Researcher: How does a binder grip a mostly helical surface where small alanines lie among larger nonpolar and charged side chains? That is the problem at this site on a stress-response A/B barrel domain-containing protein from leotiomyceta.

The target sequence is: MAIYHVVLTLAVLFKLKPNVPQQSIDEMRAAGKAMLGVVPGLRSFEFGSPLASTAHRAQGFDLGLIAVLDTEADVLAYGPHPAHQAVNKIREAVAAETLAYDLEVPDVA

The starting minibinder, 81 residues long, is: GIDDLFDRVIENSSPADAELLRALQEEYENSADNPEQREAILYILAAMASLSGLSEAEKAEVLAGIEREKEAAREEIRRRQ

A model of the two together, with the target as the first chain:
């Protein structure tokens, strides 16, 4: 019988509204990274644009983030956390479309 | 000070955003021994100020104040290293 643990990897992709200023994107990036100092159980947060050499595969999505959390309980606390809600307000202001895909990933390391 | 910066953003935010900001203000107050956490909260405050109902002139003033507080937190981080 195998015993294993999983972590939760939250992947979110965005298509931007027209004419979003770069400053708004930079603020979202900075606020998102800042959650690492505030949100319990947030193991990592990465924010970026499609890799230029493979961007033709991105289906028109302009930006993405990946958040890794230790447990399902941490994910449930992450949603309503004031820091995450603040970042989500920024996302709502800049994003025309959002695709979220949350993964259970084996924690083998 | 920092309480004034929080209050100005809160007063110019929706009730829901104000509630978030008050929760962040409490975390800021409780993190005096953690300058990394304080700097992080200040980044979030700056983003909320940018989205607030403050006038452009008031935003510039508030953002400049927040930047001074970020620099103070960065100095404390360096001092402890």
């Amino acid at each position: 019988m195998a015993i294993y643990h999983v972590v939760l990897t939250l992947a979110v992709l965005f298509k931007l509204k027209p004419n979003v200023p770069q400053q708004s994107i930079d603020e979202m990036r900075a606020a998102g990274k800042a959650m690492l100092g505030v949100v319990p159980g947030l193991r990592s947060f990465e924010f970026g644009s499609p890799l230029a050499s493979t961007a033709h595969r991105a289906q028109g999505f302009d930006l993405g983030l990946i958040a890794v959390l230790d447990t399902e309980a941490d994910v449930l606390a992450y949603g309503p956390h004031p820091a995450h809600q603040a970042v989500n307000k920024i996302r709502e202001a800049v994003a025309a479309e959002t695709l979220a895909y949350d993964l259970e990933v084996p924690d083998v390391a | 000070g920092i309480d004034d910066l929080f209050d100005r953003v809160i007063e110019n935010s929706s009730p829901a955003d104000a509630e978030l900001l008050r929760a962040l203000q409490e975390e800021y107050e409780n993190s005096a021994d953690n300058p990394e956490q304080r700097e992080a909260i200040l980044y979030i405050l700056a983003a909320m100020a940018s989205l607030s109902g403050l006038s452009e002139a008031e935003k510039a003033e508030v953002l400049a104040g927040i930047e001074r507080e970020k620099e103070a937190a960065r100095e404390e981080i360096r001092r402890r290293q």

Modeller: The binder meets that surface with its second and third helices. Every structure and binding effect discussed here is computed rather than measured.

Researcher: What do L20I in binder helix 2 and S50R in helix 3 do together?

Modeller: The variant comes out ahead in the prediction and becomes the working design. I20 keeps leucine's contacts with target P82 and Q85 and adds A86 and K89. Where serine makes a hydrogen bond to target E27, arginine lies against it and forms a salt bridge. Either mutation could supply the gain.

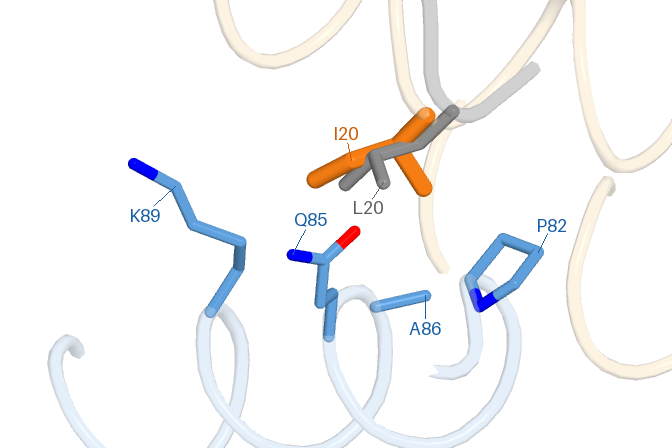
L20I beside target P82, Q85, A86 and K89, with the old side chain gray, the new one orange and target residues blue. Dashes in these pictures mark polar contacts in a single prediction; the discussion ignores those that don't recur across predictions.

Researcher: What about M48I with R50Q, both in helix 3?

Modeller: That pair comes out behind. Position 48 touches target A86 either way, but neutral glutamine loses the salt bridge and only grazes target E27. The missing charge is the likelier cause.

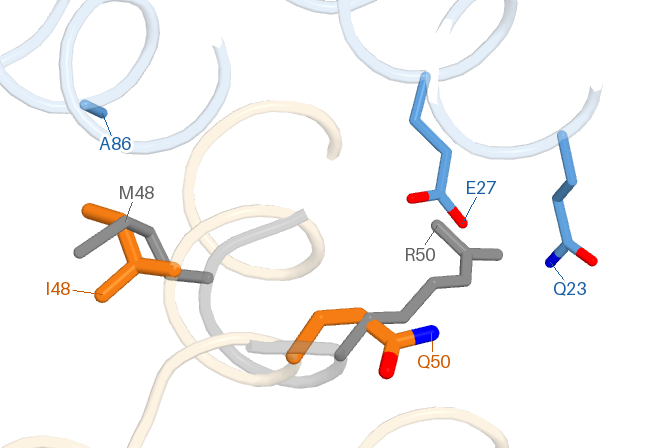
R50Q and M48I with target Q23, E27 and A86.

Researcher: How does A23F in helix 2 fare?

Modeller: It comes out far ahead in the prediction and is kept. Alanine reaches only target P82, whereas phenylalanine also meets V38, H81 and A83, suggesting that the ring covers surface a methyl group cannot reach.

Other contacts adjust too. Binder D17 settles against target K89, binder E27 meets target V38, and binder Q37 hydrogen-bonds to the backbone of target A34. Meanwhile, binder L24 leaves target P82 and A83, and binder I44 also leaves A83.

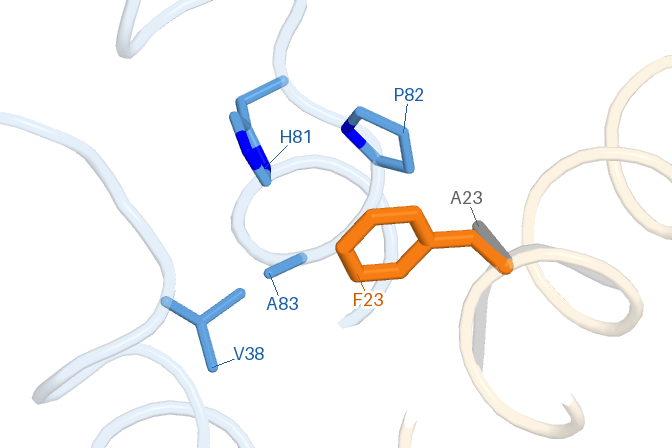
A23F with target V38, H81, P82 and A83, the old binder laid onto the new pose.

Researcher: And A40N, in helix 3?

Modeller: This comes out ahead and joins the working design. Both side chains rest on target A30 and A34, and binder R50 loses a hydrogen bond to target Q23, so the contacts do not explain the gain.

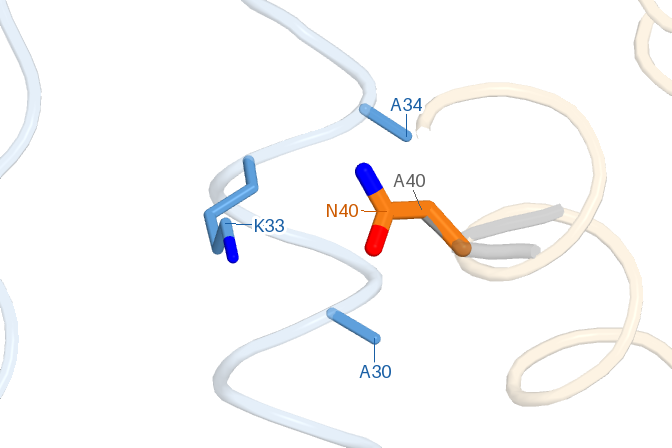
A40N with target A30, K33 and A34.

Researcher: What happens with Q37H, a turn earlier?

Modeller: The prediction is about level, so Q37 stays. Histidine still touches target A34 but gives up the hydrogen bond to its backbone, which suggests that bond is dispensable.

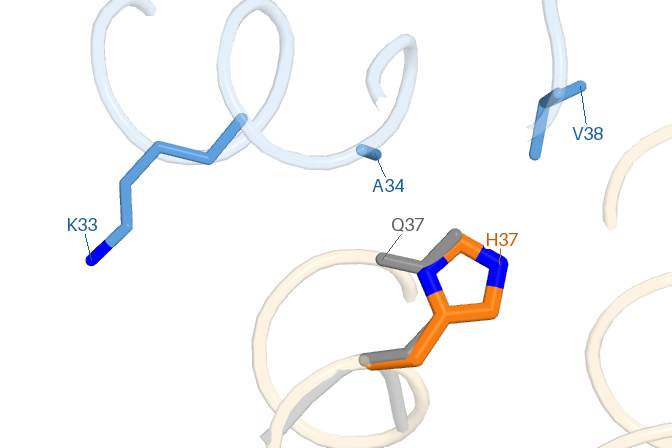
Q37H with target K33, A34 and V38.

Researcher: Suppose helix 3 takes Y43N and L51W.

Modeller: The variant falls behind the working design. N43 retains tyrosine's contacts with target E27 and A30, while W51 adds target I90 to leucine's K89 and A93. Those contacts offer no clear explanation, though they show that reaching more residues need not help.

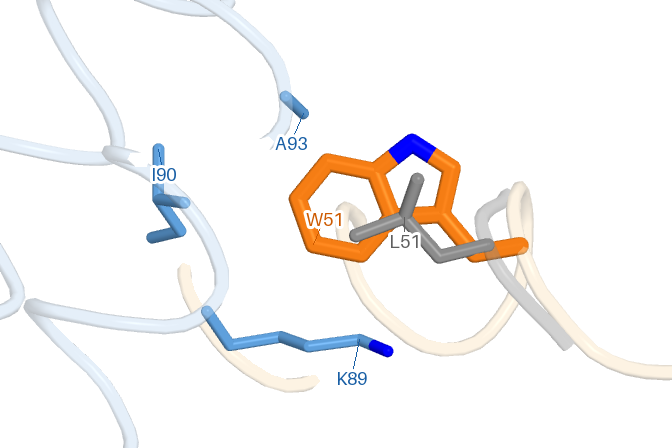
L51W with target K89, I90 and A93.

Researcher: And Y43I paired with R50V?

Modeller: That comes out far behind. Valine has no stable contact, losing arginine's packing on target Q23 and salt bridge to target E27. I43 keeps target A30 but trades E27 for A34. The pose shifts, and despite some new contacts, binder F23 leaves target V38 and binder Q37 leaves target A34. Losing the charge pair may contribute, but neither mutation is isolated.

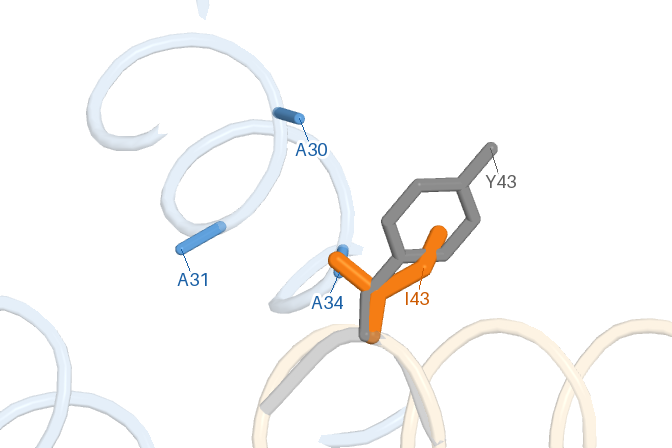
Y43I with target A30, A31 and A34, the old binder laid onto the new pose.

Researcher: What of E27A in the binder's helix 2, with A47T in helix 3?

Modeller: The prediction puts them far behind. Shortening binder E27 removes its contact with target V38. Threonine keeps alanine's contact with target I90 and hydrogen-bonds to target E27, but binder L51 loses target A93. The new bond apparently cannot offset the lost packing.

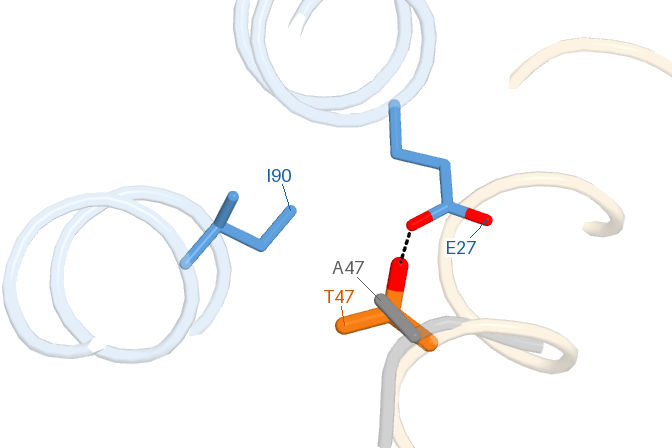
A47T with target E27 and I90.

Researcher: How does A47M do alone?

Modeller: It comes out behind. Methionine touches target E27 and I90, as alanine does, and binder L51 again loses target A93. A larger residue here may keep this end of the helix from seating closely.

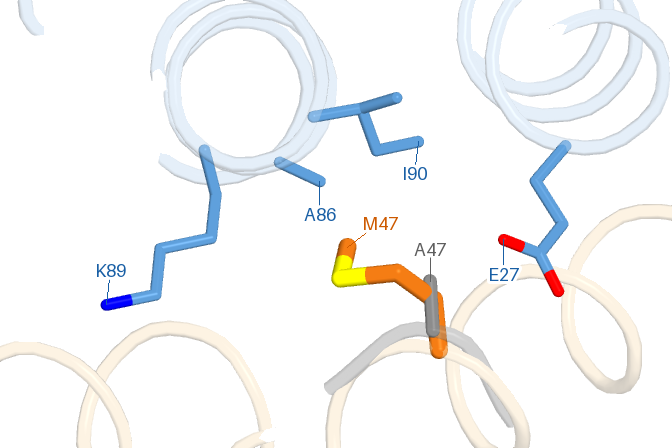
A47M with target E27, A86, K89 and I90.

Researcher: What about L24V in helix 2 with I44V in helix 3?

Modeller: They come out about even and are not carried forward. Position 24 loses a glancing contact with target A86, while position 44 lets go of A86 but holds target A31. Both seem to tolerate a smaller nonpolar side chain.

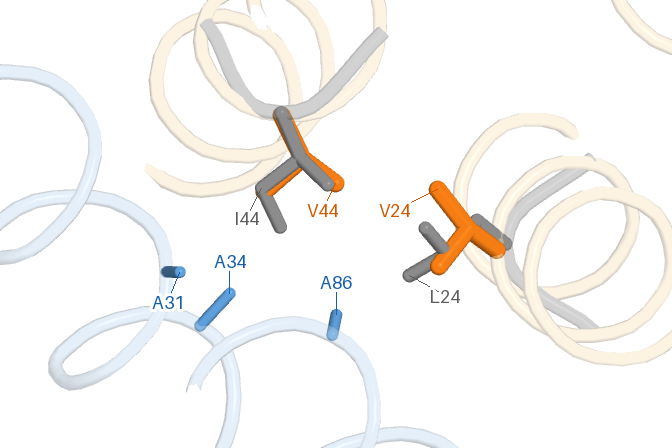
I44V and L24V with target A31, A34 and A86.

Researcher: And Y43R together with A47Y?

Modeller: This variant lands behind in the prediction. R43 keeps target A30 but loses target E27, despite their opposite charges. Y47 retains target E27 and I90, while binder L51 once more loses target A93. That fits crowding at position 47, although Y43R may share the cost.

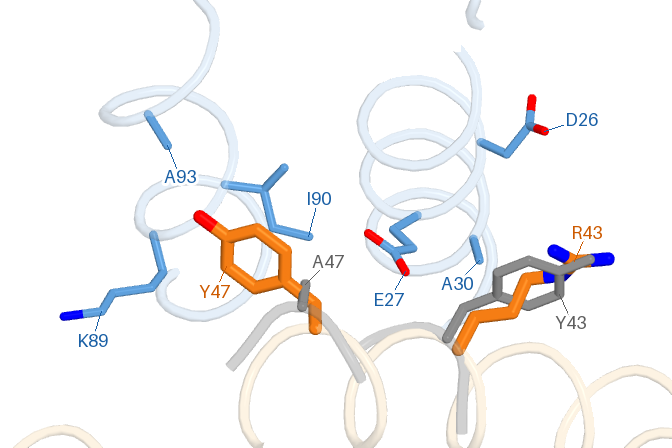
A47Y and Y43R with target D26, E27, A30, K89, I90 and A93.

Researcher: Back in helix 2, what does I20T do?

Modeller: It comes out far behind. Isoleucine rests against target Q85 and A86, but with threonine the binder cannot be placed reliably. Both residues branch near the backbone, so isoleucine's larger, fully nonpolar side chain probably matters more than branching alone.

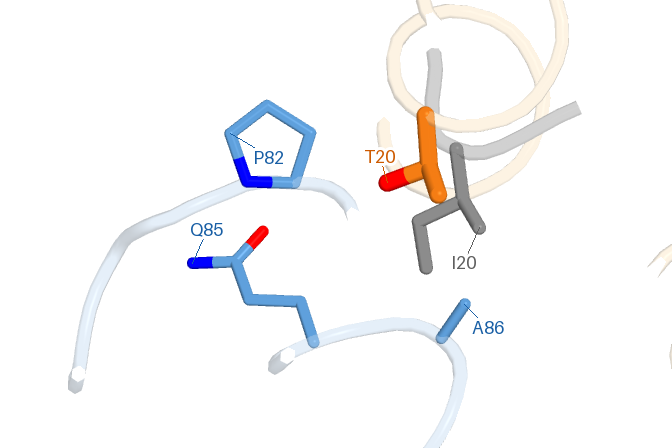
I20T with target P82, Q85 and A86.

Researcher: And I20E?

Modeller: Glutamate also ends up far behind. The pose is again uncertain, leaving no new contacts to interpret. Partly burying a charge against target Q85 and A86 would plausibly be costly, because it must shed water.

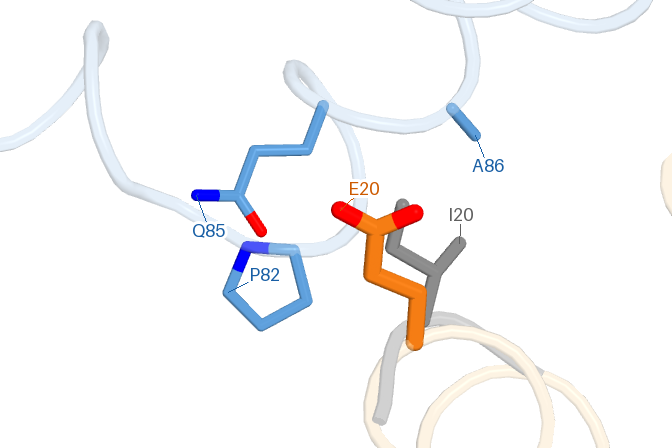
I20E with target P82, Q85 and A86, the variant laid onto the earlier design's pose.

Researcher: What does L24V do by itself?

Modeller: It comes out roughly level, and L24 stays. Leucine only brushes target A86 and valine makes no lasting contact, so there seems to be little to lose.

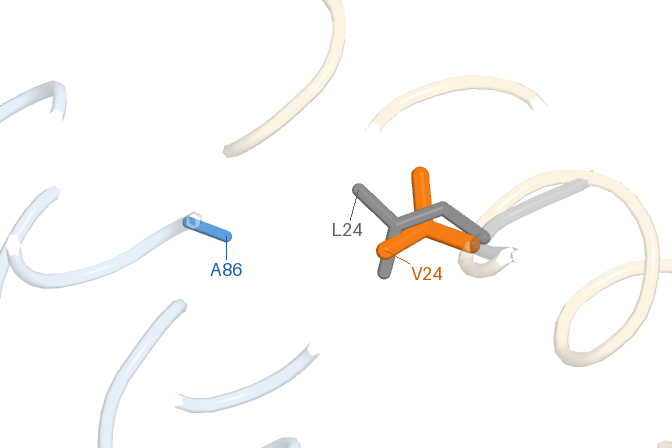
L24V with target A86.

Researcher: How about I44M in helix 3?

Modeller: The prediction places it behind. Methionine keeps target A31 but loses A86. Binder N40 also loses target A34, while binder M48 gains target K89. Since the I44V variant loses A86 without an evident penalty, methionine's longer, unbranched shape may be the trouble.

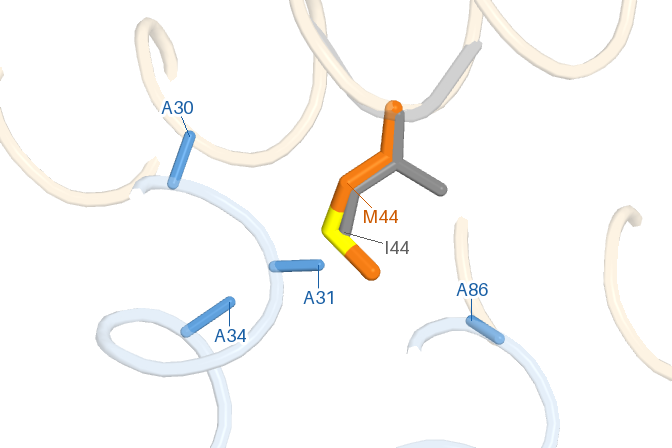
I44M with target A30, A31, A34 and A86.

Researcher: And A46K on the same helix?

Modeller: It makes about no difference and is not kept. Alanine skims target E27, and lysine only skims target Q23 and E27. No salt bridge forms, so a nearby positive charge seems insufficient.

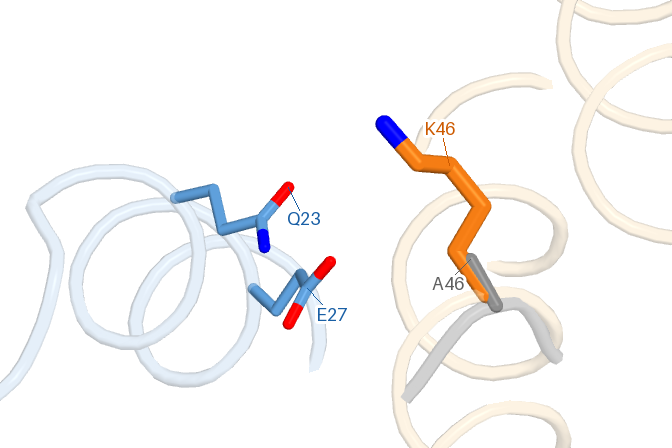
A46K with target Q23 and E27.

Researcher: What happens when F23M accompanies Y43R?

Modeller: The pair comes out far behind. M23 holds target P82 but loses V38 and H81, and R43 moves from target E27 and A30 to A34. The binder shifts, bringing its I20 and L24 onto target P82, while its Q37 loses target A34 and its N40 loses target A30. Removing the ring at position 23 is a plausible cause, though the two effects cannot be separated.

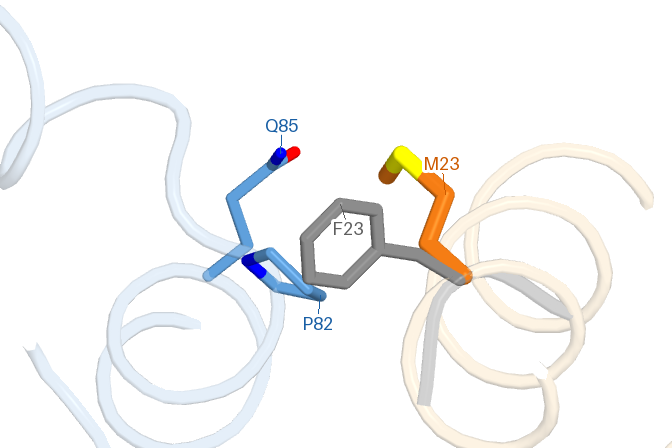
F23M with target P82 and Q85, the old binder laid onto the new pose.

Researcher: What about E27W on the binder?

Modeller: Tryptophan comes out behind. It keeps glutamate's contact with target V38 and adds A34 and A83, so the contacts do not account for the setback.

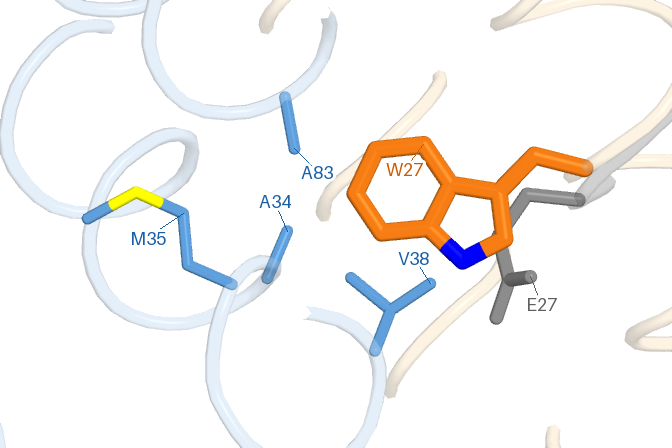
Binder E27W with target A34, M35, V38 and A83.

Researcher: How does N40Y compare?

Modeller: It is about even in the prediction, and N40 remains. Tyrosine keeps target A30 and A34 and also reaches K33, with no apparent benefit.

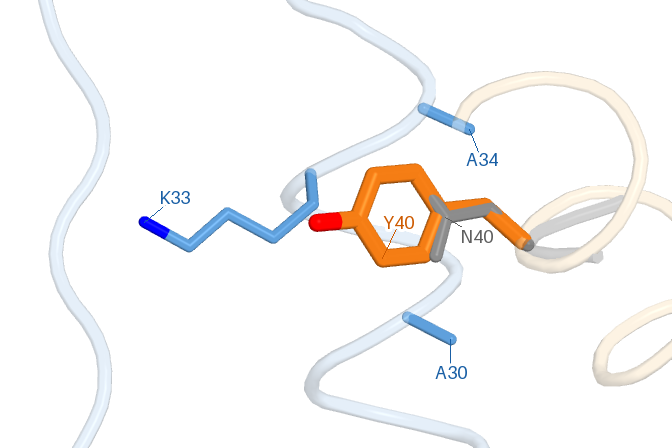
N40Y with target A30, K33 and A34.

Researcher: Which design is best overall?

Modeller: The working design carrying L20I, A23F, A40N and S50R. It comes out far ahead of the start, with a confidently predicted interface.

Its sequence is: GIDDLFDRVIENSSPADAEILRFLQEEYENSADNPEQRENILYILAAMARLSGLSEAEKAEVLAGIEREKEAAREEIRRRQ

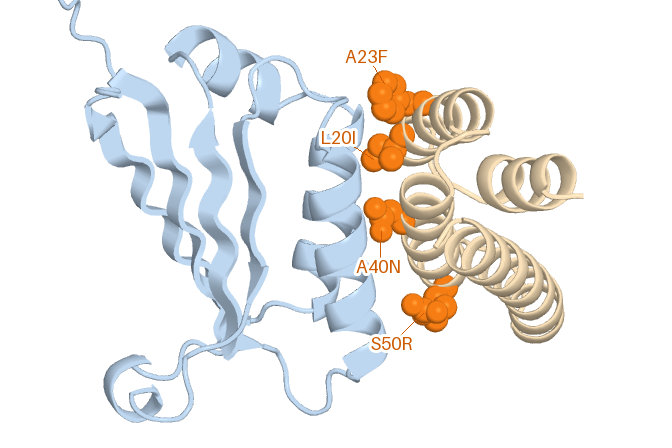
The final complex, with the target pale blue, the binder pale orange and side chains that differ from the start as orange spheres.

Researcher: So what does this target want from a binder?

Modeller: On binder helix 2, the predictions favor a nonpolar isoleucine at position 20, against target Q85 and A86, and an aromatic ring at 23, against target V38, H81 and P82. Flanking them, binder D17 pairs with target K89, though it is never varied, and binder E27 touches target V38.

On helix 3, they favor asparagine or tyrosine at 40 over target A30 and A34, a compact branched residue at 44 against target A31, and alanine at 47 beside target I90. Arginine at 50, bridging to target E27, also appears favored, as do binder Y43 and L51, but that evidence comes from paired mutations. Binder positions 24, 37 and 46 tolerate the mutations tried.

The predictions argue against threonine or glutamate at binder position 20, tryptophan at 27, methionine at 44 and extra bulk at 47. Less directly, they discourage removing the ring at 23 or the positive charge at 50.